Designing a minibinder for nicotinamide-nucleotide adenylyltransferase

The target is nicotinamide-nucleotide adenylyltransferase from Sulfurisphaera tokodaii.

Target sequence: MRAVFPGRFQPFHLGHLAVIEWLLSKYDELIIVVGSGKDSHTIYNPFTAGERILMIKKGLKEFNVDFTRVIFFPIMDSFTSGLWIRNLELYSPKFDVVVSGNPLVISDAREAGYIVDLPPMFNREMYNATKIRKLMLENNESWSELVPKSVYSFIKEIKGDERLRDIARNDY

Starting binder sequence: SKKNKKKLKKFEKYIKKQKLRILAANLITQKDGTVRLVVFLEDKKGKLKKYILHFKNLKEARKAKKEVNKLAEKQR

The two are predicted to dock like this:
Amino acid sequence: MRAVFPGRFQPFHLGHLAVIEWLLSKYDELIIVVGSGKDSHTIYNPFTAGERILMIKKGLKEFNVDFTRVIFFPIMDSFTSGLWIRNLELYSPKFDVVVSGNPLVISDAREAGYIVDLPPMFNREMYNATKIRKLMLENNESWSELVPKSVYSFIKEIKGDERLRDIARNDY
Amino acid sequence: SKKNKKKLKKFEKYIKKQKLRILAANLITQKDGTVRLVVFLEDKKGKLKKYILHFKNLKEARKAKKEVNKLAEKQR
Repeated sequence: MRAVFPGRFQPFHLGHLAVIEWLLSKYDELIIVVGSGKDSHTIYNPFTAGERILMIKKGLKEFNVDFTRVIFFPIMDSFTSGLWIRNLELYSPKFDVVVSGNPLVISDAREAGYIVDLPPMFNREMYNATKIRKLMLENNESWSELVPKSVYSFIKEIKGDERLRDIARNDY
Repeated sequence: SKKNKKKLKKFEKYIKKQKLRILAANLITQKDGTVRLVVFLEDKKGKLKKYILHFKNLKEARKAKKEVNKLAEKQR
């Protein structure tokens, strides 16, 4: 069975990693759908689709996740458009289940005729992307504890936390 | 096959000329048994693009996917 795990991953964090590991214990393969793939260099979407996919790959490699079981799919639009599932159907392998706790994603998946599986909440209060971005804005390095070490290093290499602070200062 | 090597060389020239980063490469088997290798790409401005390679069967497409992944690793 193949499951779809949609998200923005802005950035990829340890909560996402835990969900992916759980999904791979339950399903044979996983399609990771990276939403809002055209959006980058904004307060709410500081990273490009390519940067986010690379973060996920680095984190999965750090934790020895089998890449042959993982498929990446960047989509242009946000999950609010309703067209993202149709594009996924045209350009990805067949899938059986959509995995999400997002009401809009759940609604779209059910209307398209897919089964929805709810991911467990792995320390949702600690691991969420909004909190991580807030800590980056505050120049508070404690966000380093919320992401894989390889993702932390990558974000520092591209100066991604500085990028976010620069955007907030200049209101891009 | 020689045909498949030409397809990959054309793809490689295209991504170099357009300075495109390889994001993902997905195999889709069609009803007639032919296979598409859908390659997702990103330019320097973050704009997403697709490039599709066509193969007669899954065996040939899997070999091509391995070569595309090698190109992606060289890009970092």

Every structure and binding outcome here is computed, with none measured in an experiment.

1. Problem: The binder's Phe40, on its second strand, rests against target Phe73 and Pro74. Is F40N a neutral change for binding? Solution: No, it is predicted to be severely detrimental, and no reliable complex emerges. A small polar amide probably cannot replace an aromatic ring on this hydrophobic patch. The starting design remains the incumbent, our best so far.

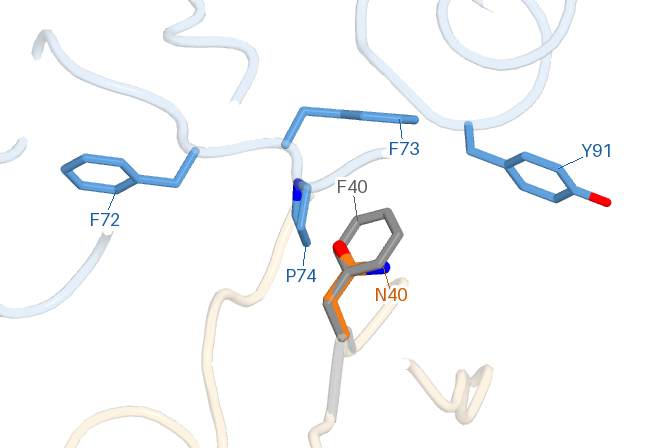
F40N laid onto the earlier pose near target Phe73 and Pro74, with the old side chain gray, the new one orange and target residues blue. Each close-up shows one of several predicted models, with close polar atoms joined by dashes; the discussion ignores those that don't recur across predictions.

2. Problem: Glu42, on the same binder strand, hydrogen-bonds to target Thr48 and the backbone of Gly50. How would you describe the impact of E42I? Solution: Strongly negative, in the prediction, with no dependable binding mode. Isoleucine's side chain cannot hydrogen-bond, which likely leaves these polar target groups without a partner.

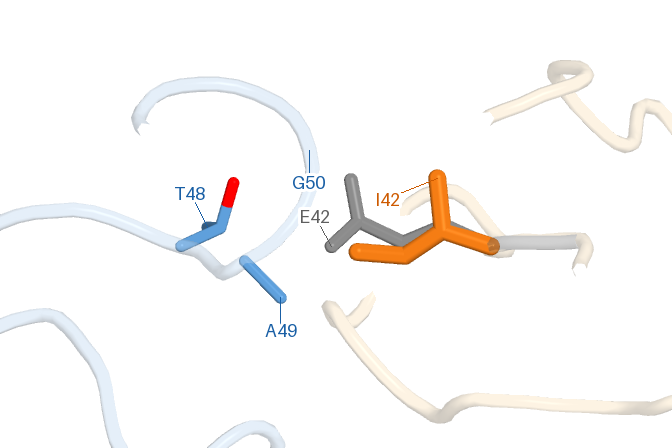
E42I overlaid on the earlier pose, beside target Thr48, Ala49 and Gly50.

3. Problem: Does E42Q, another replacement for the binder's link to target Thr48 and Gly50, compromise binding relative to the incumbent? Solution: Yes, the predicted loss is large, and the binder's placement becomes uncertain. Glutamine has nearly glutamate's shape, so charge may be what matters. Gly50 lies near the start of a target helix, where exposed backbone NH groups often welcome a carboxylate.

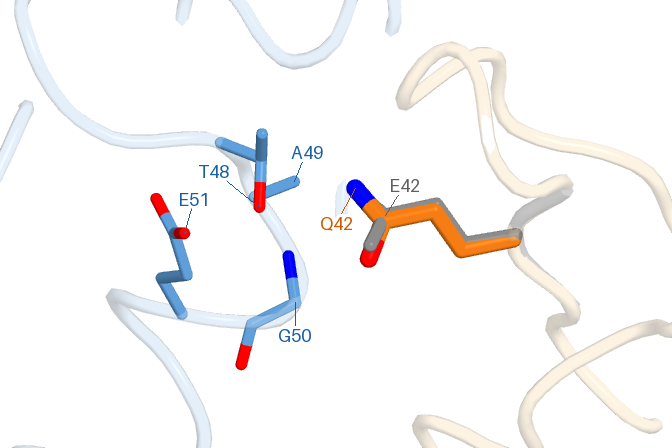
E42Q placed on the earlier pose, with target Thr48 through Glu51.

4. Problem: On the binder's first strand, Asn26 hydrogen-bonds to the backbone of target Phe72, and Leu27 grazes target Pro93. Is N26F with L27V an upgrade? Solution: No, it is a steep predicted downgrade, without a credible docked structure. Losing the asparagine's bond to a target strand is a plausible cause, though the two mutations are not tested separately.

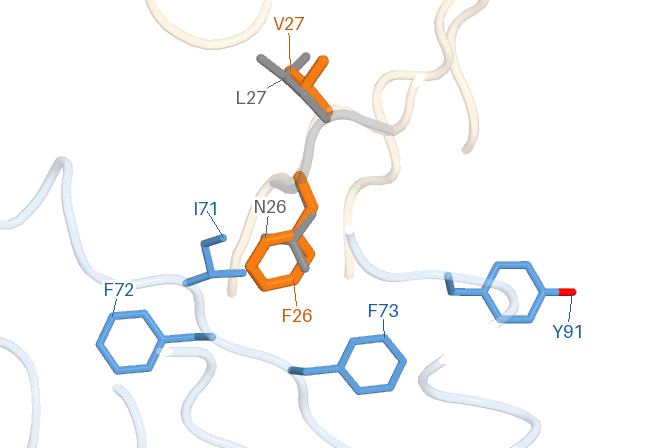
N26F and L27V on the earlier pose, near target Ile71, Phe72, Phe73 and Tyr91.

5. Problem: Binder Thr34, on the second strand, and Arg62, on the second helix, make no lasting contact with the target. If the incumbent acquires T34S and R62K, which way does binding move? Solution: Probably nowhere, as the prediction stays about flat. The new residues also stay off the target, as one might expect of conservative swaps outside the interface. Neither is kept.

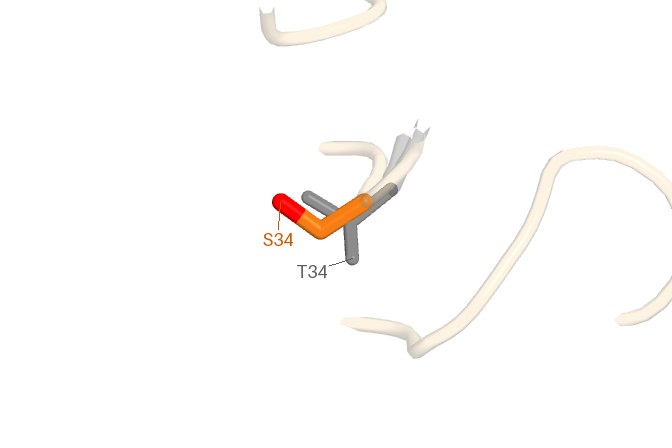
The T34S site, with no target residue near enough to draw.

6. Problem: What happens to affinity when F40L replaces the binder's ring against target Phe73 and Pro74? Solution: Predicted affinity falls sharply, and no convincing complex forms. Leucine is hydrophobic yet fails as asparagine did, suggesting that this patch needs the size or flat face of phenylalanine.

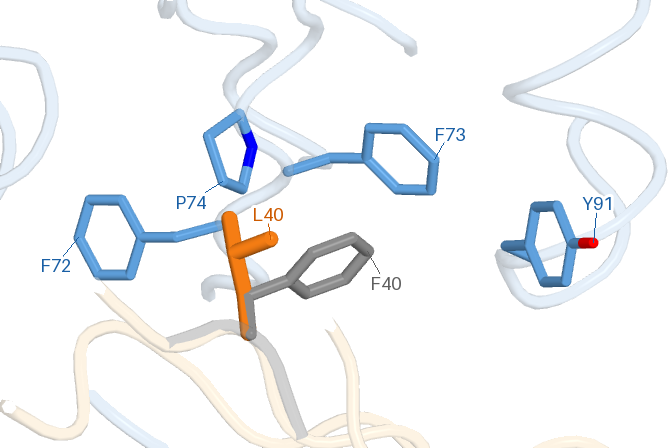
F40L superposed on the earlier pose, near target Phe73, Pro74 and Tyr91.

7. Problem: Ile28, on the binder's first strand, lies against target Tyr91 and Ser92. Is I28A neutral for binding? Solution: No, it is predicted to be highly detrimental, leaving the bound arrangement unresolved. A lone methyl group is probably too small to fill the space beside this target loop and the preceding helix.

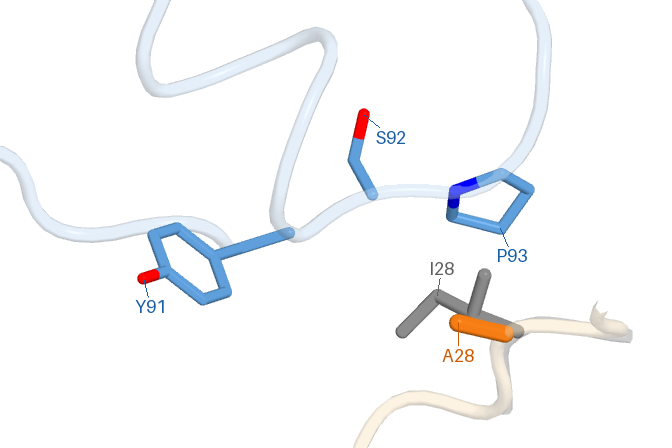
I28A set on the earlier pose, with target Tyr91, Ser92 and Pro93.

8. Problem: Arg76, the binder's last residue, only brushes target Leu54. How would you describe the impact of R76Q? Solution: Positive, according to the prediction. Glutamine makes the same faint contact, so the contacts do not explain the gain. Removing a positive charge near target Lys58 might help, but that is conjecture. R76Q joins the incumbent.

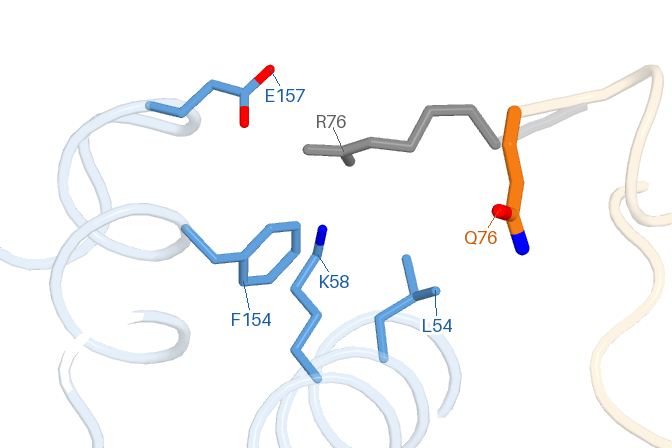
R76Q with target Leu54, Lys58, Phe154 and Glu157.

9. Problem: Binder Asn26 hydrogen-bonds to the target backbone at Phe72, and Arg36, on the second strand, does so at Leu90. Does N26L with R36V compromise binding? Solution: Yes, heavily in the model, which finds no trustworthy placement. Neither new side chain can hydrogen-bond. Both pairs that replace Asn26 have now failed, which casts suspicion on that position without isolating it.

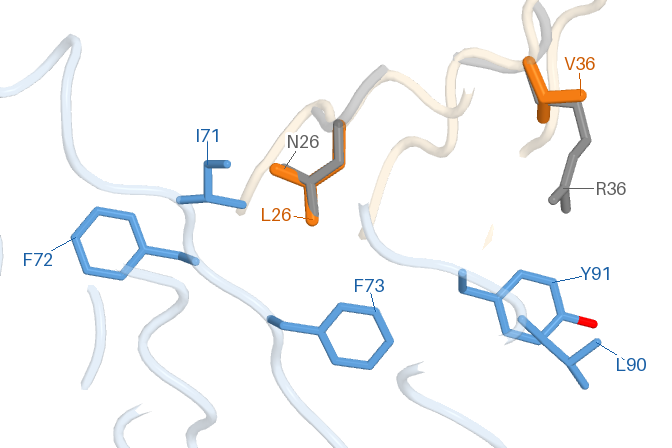
N26L and R36V laid onto the earlier pose, near target Phe72, Leu90 and Tyr91.

10. Problem: Ala24, on the binder's first strand, touches target Phe72, while binder Glu42 bonds to target Thr48 and Gly50. Is A24Q with E42D an upgrade? Solution: No, it is a predicted downgrade. Gln24 still contacts Phe72, but Asp42 loses the hydrogen bonds and only skims its partners. Aspartate keeps the charge and is one carbon shorter, so reach probably matters too, although Gln24 may share the blame.

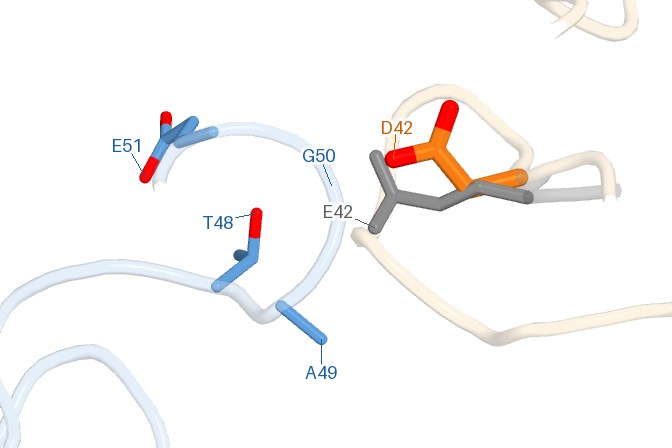
E42D beside target Thr48, Ala49, Gly50 and Glu51.

11. Problem: Leu48, on the binder's third strand, nestles against target Gly37, Pro74, Ile75 and Met76. If the incumbent acquires L48A, which way does binding move? Solution: Downward, the model predicts. Alanine retains only Met76, and binder Leu23 also loses contact with target Ile53. Leucine's bulk seems to bridge these target loops and may steady the neighboring interface.

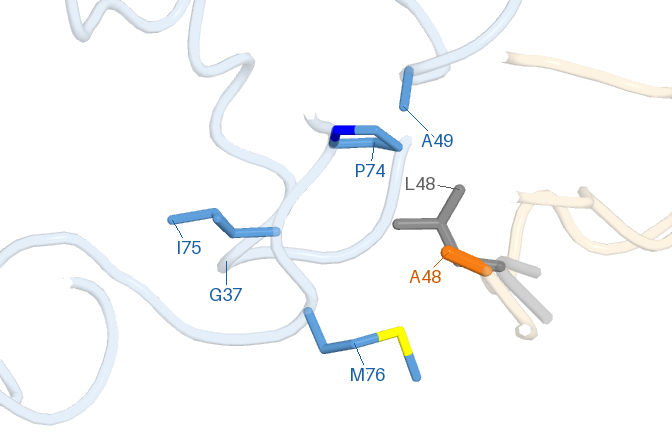
L48A with target Gly37, Ala49, Pro74, Ile75 and Met76.

12. Problem: Binder Arg36 bonds to the backbone of target Leu90, and binder Glu42 to target Thr48 and Gly50. What happens to affinity when R36E and E42R exchange their charges? Solution: Predicted affinity plunges, and the complex is no longer well defined. A positive residue at 42 should suit the start of the target helix poorly, and glutamate at 36 cannot donate a hydrogen bond. Either could contribute.

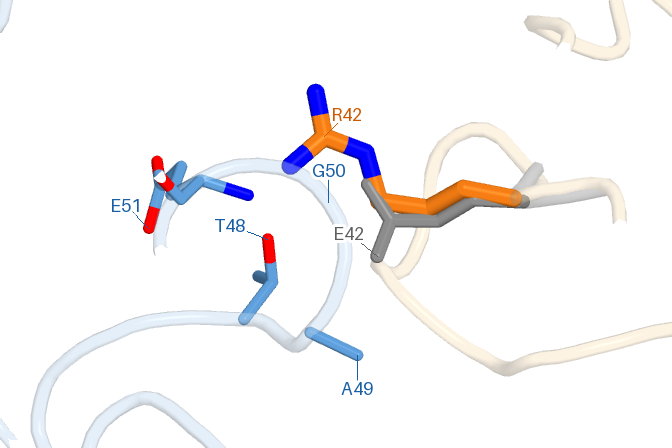
E42R overlaid on the earlier pose, with target Thr48 through Glu51.

13. Problem: Near Arg36 and its bond to target Leu90, the binder's Val38 leans on target Tyr91. Is R36N with V38A a neutral change? Solution: Yes, roughly neutral in the prediction. Asn36 makes no steady contact, Ala38 scarcely reaches Tyr91, and binder Ile28 loses a contact with target Pro93. The Arg36 bond thus appears dispensable, which points toward positions 26 and 42 in trials 9 and 12. The incumbent stays.

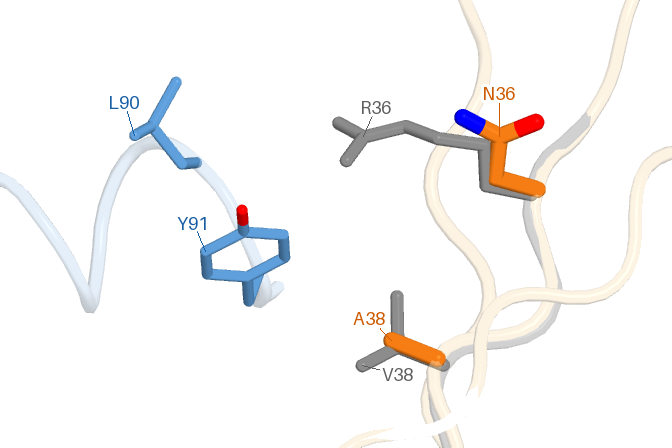
R36N and V38A beside target Leu90 and Tyr91.

14. Problem: How would you describe the impact of E42L, at the binder position that hydrogen-bonds to target Thr48 and Gly50? Solution: Very negative, by prediction, with no settled binding mode. Leucine fares as isoleucine did. Taken together, the variants at 42 suggest that the site needs both a negative charge and enough length to deliver it.

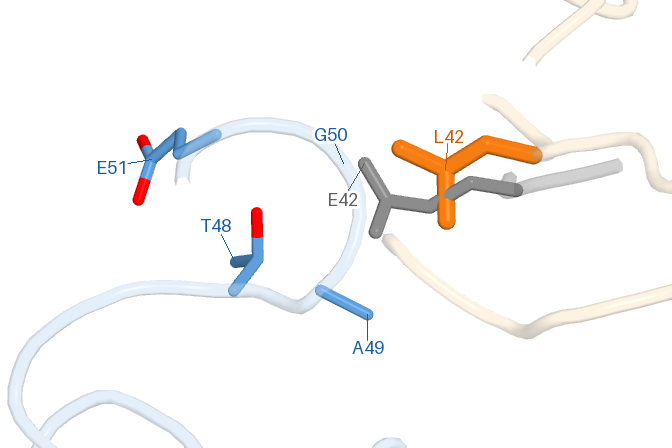
E42L placed on the earlier pose, near target Thr48, Ala49 and Gly50.

15. Problem: Leu23, on the binder's first strand, sits against Gly50 and Ile53 of the target helix. Does L23V compromise binding relative to the incumbent? Solution: No, it is a predicted improvement. Valine keeps Gly50 and trades Ile53 for Pro74. Binder Glu42 now also presses against target Thr48, and binder Lys45 gains a backbone hydrogen bond to target Ser40. The shorter, strand-friendly side chain may let the binder settle closer. L23V is carried forward.

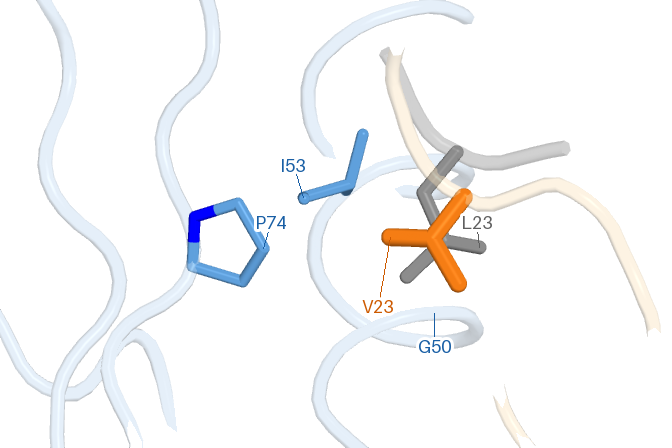
L23V with target Gly50, Ile53 and Pro74.

16. Problem: Lys50, on the binder's third strand, lies along target Tyr91. Is K50P an upgrade? Solution: No, the model calls it a downgrade. Proline contacts target Met76 instead, and binder Glu42 loses its snug fit against target Thr48. Proline lacks both lysine's reach and a backbone NH, so it may distort the strand as well as give up the tyrosine.

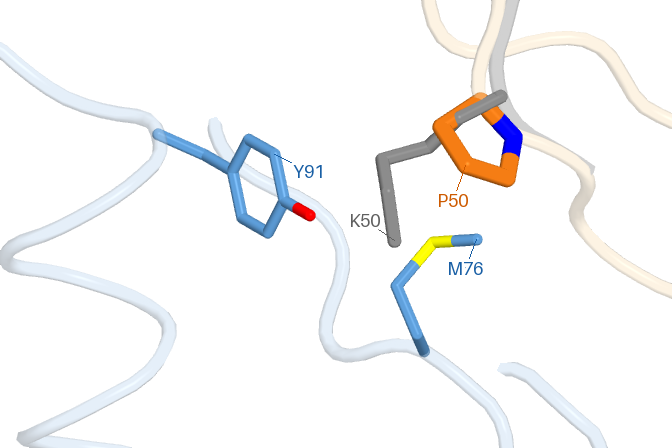
K50P with target Met76 and Tyr91.

17. Problem: Binder Ala24 touches target Phe72, and binder Phe40 covers target Phe73 and Pro74. If the incumbent acquires A24L and F40V, which way does binding move? Solution: Far downward in the prediction, with no reliable complex. Losing the ring could be enough, given the other results at position 40, so this says little about leucine at 24.

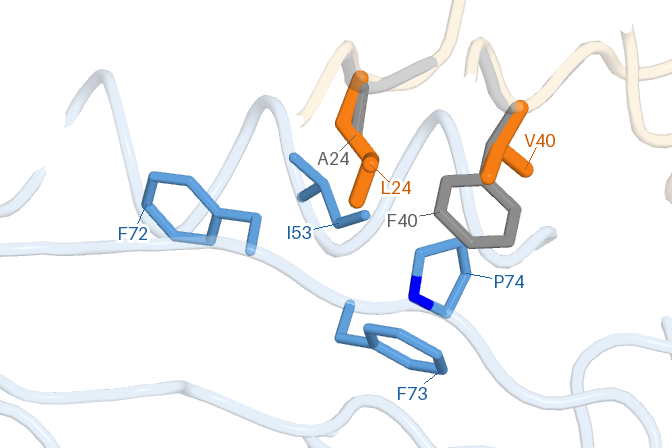
A24L and F40V on the earlier pose, near target Ile53, Phe72, Phe73 and Pro74.

18. Problem: Binder Ile28 contacts target Tyr91, Ser92 and Pro93, while its neighbor Thr29 has no steady target partner. What happens to affinity with I28V and T29E? Solution: Predicted affinity rises. Val28 keeps Tyr91 and Ser92 but releases Pro93, and Glu29 stays off the target. Valine apparently retains enough of the bulk that alanine lacked, but the contacts do not explain the gain, and neither mutation can take sole credit. Both are kept.

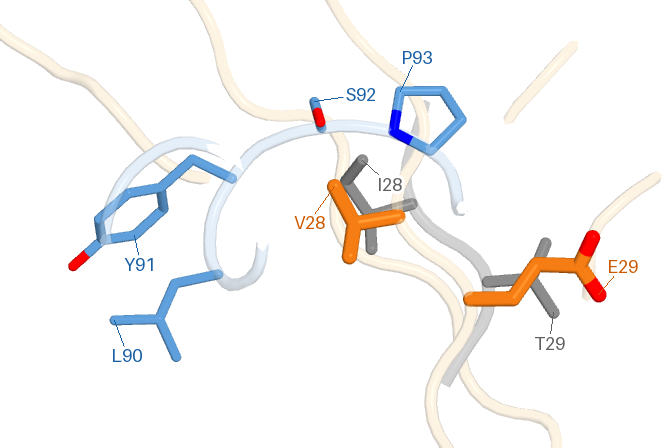
I28V and T29E near target Leu90, Tyr91, Ser92 and Pro93.

This last incumbent is the best design overall. It carries L23V, I28V, T29E and R76Q, and its predicted binding is far better than the starting design's, with a confidently modelled interface.

Final binder sequence: SKKNKKKLKKFEKYIKKQKLRIVAANLVEQKDGTVRLVVFLEDKKGKLKKYILHFKNLKEARKAKKEVNKLAEKQQ

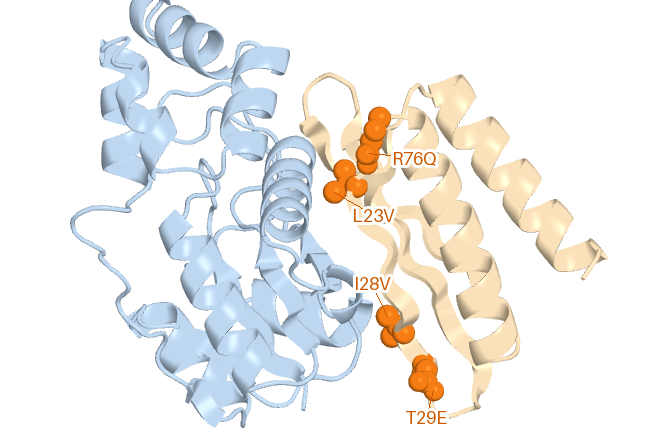
The final complex, with the target pale blue, the binder pale orange and side chains that differ from the start shown as orange spheres.

So what does this target want? The predictions favor a binder whose strands present phenylalanine at 40 to target Phe73 and Pro74, and glutamate at 42 to target Thr48 and the backbone of Ala49 and Gly50. No replacement tried at either position holds up. They also favor keeping Asn26 for its bond to the backbone of target Phe72, although that evidence comes only from paired mutations.

Around these anchors, the predictions favor hydrophobic side chains of the proper size: valine at 23 against target Gly50 and Pro74, valine or isoleucine at 28 against target Tyr91 and Ser92, and leucine at 48 across the target loops bearing Gly37 and Met76. Glutamine is preferred to arginine at the binder's end, near target Leu54, while binder positions 36 and 38 look more forgiving. The changes to avoid, by these predictions, are losing the ring at 40, neutralizing, reversing or shortening the acid at 42, trimming 28 or 48 to alanine, and putting proline at 50 in the binder's third strand.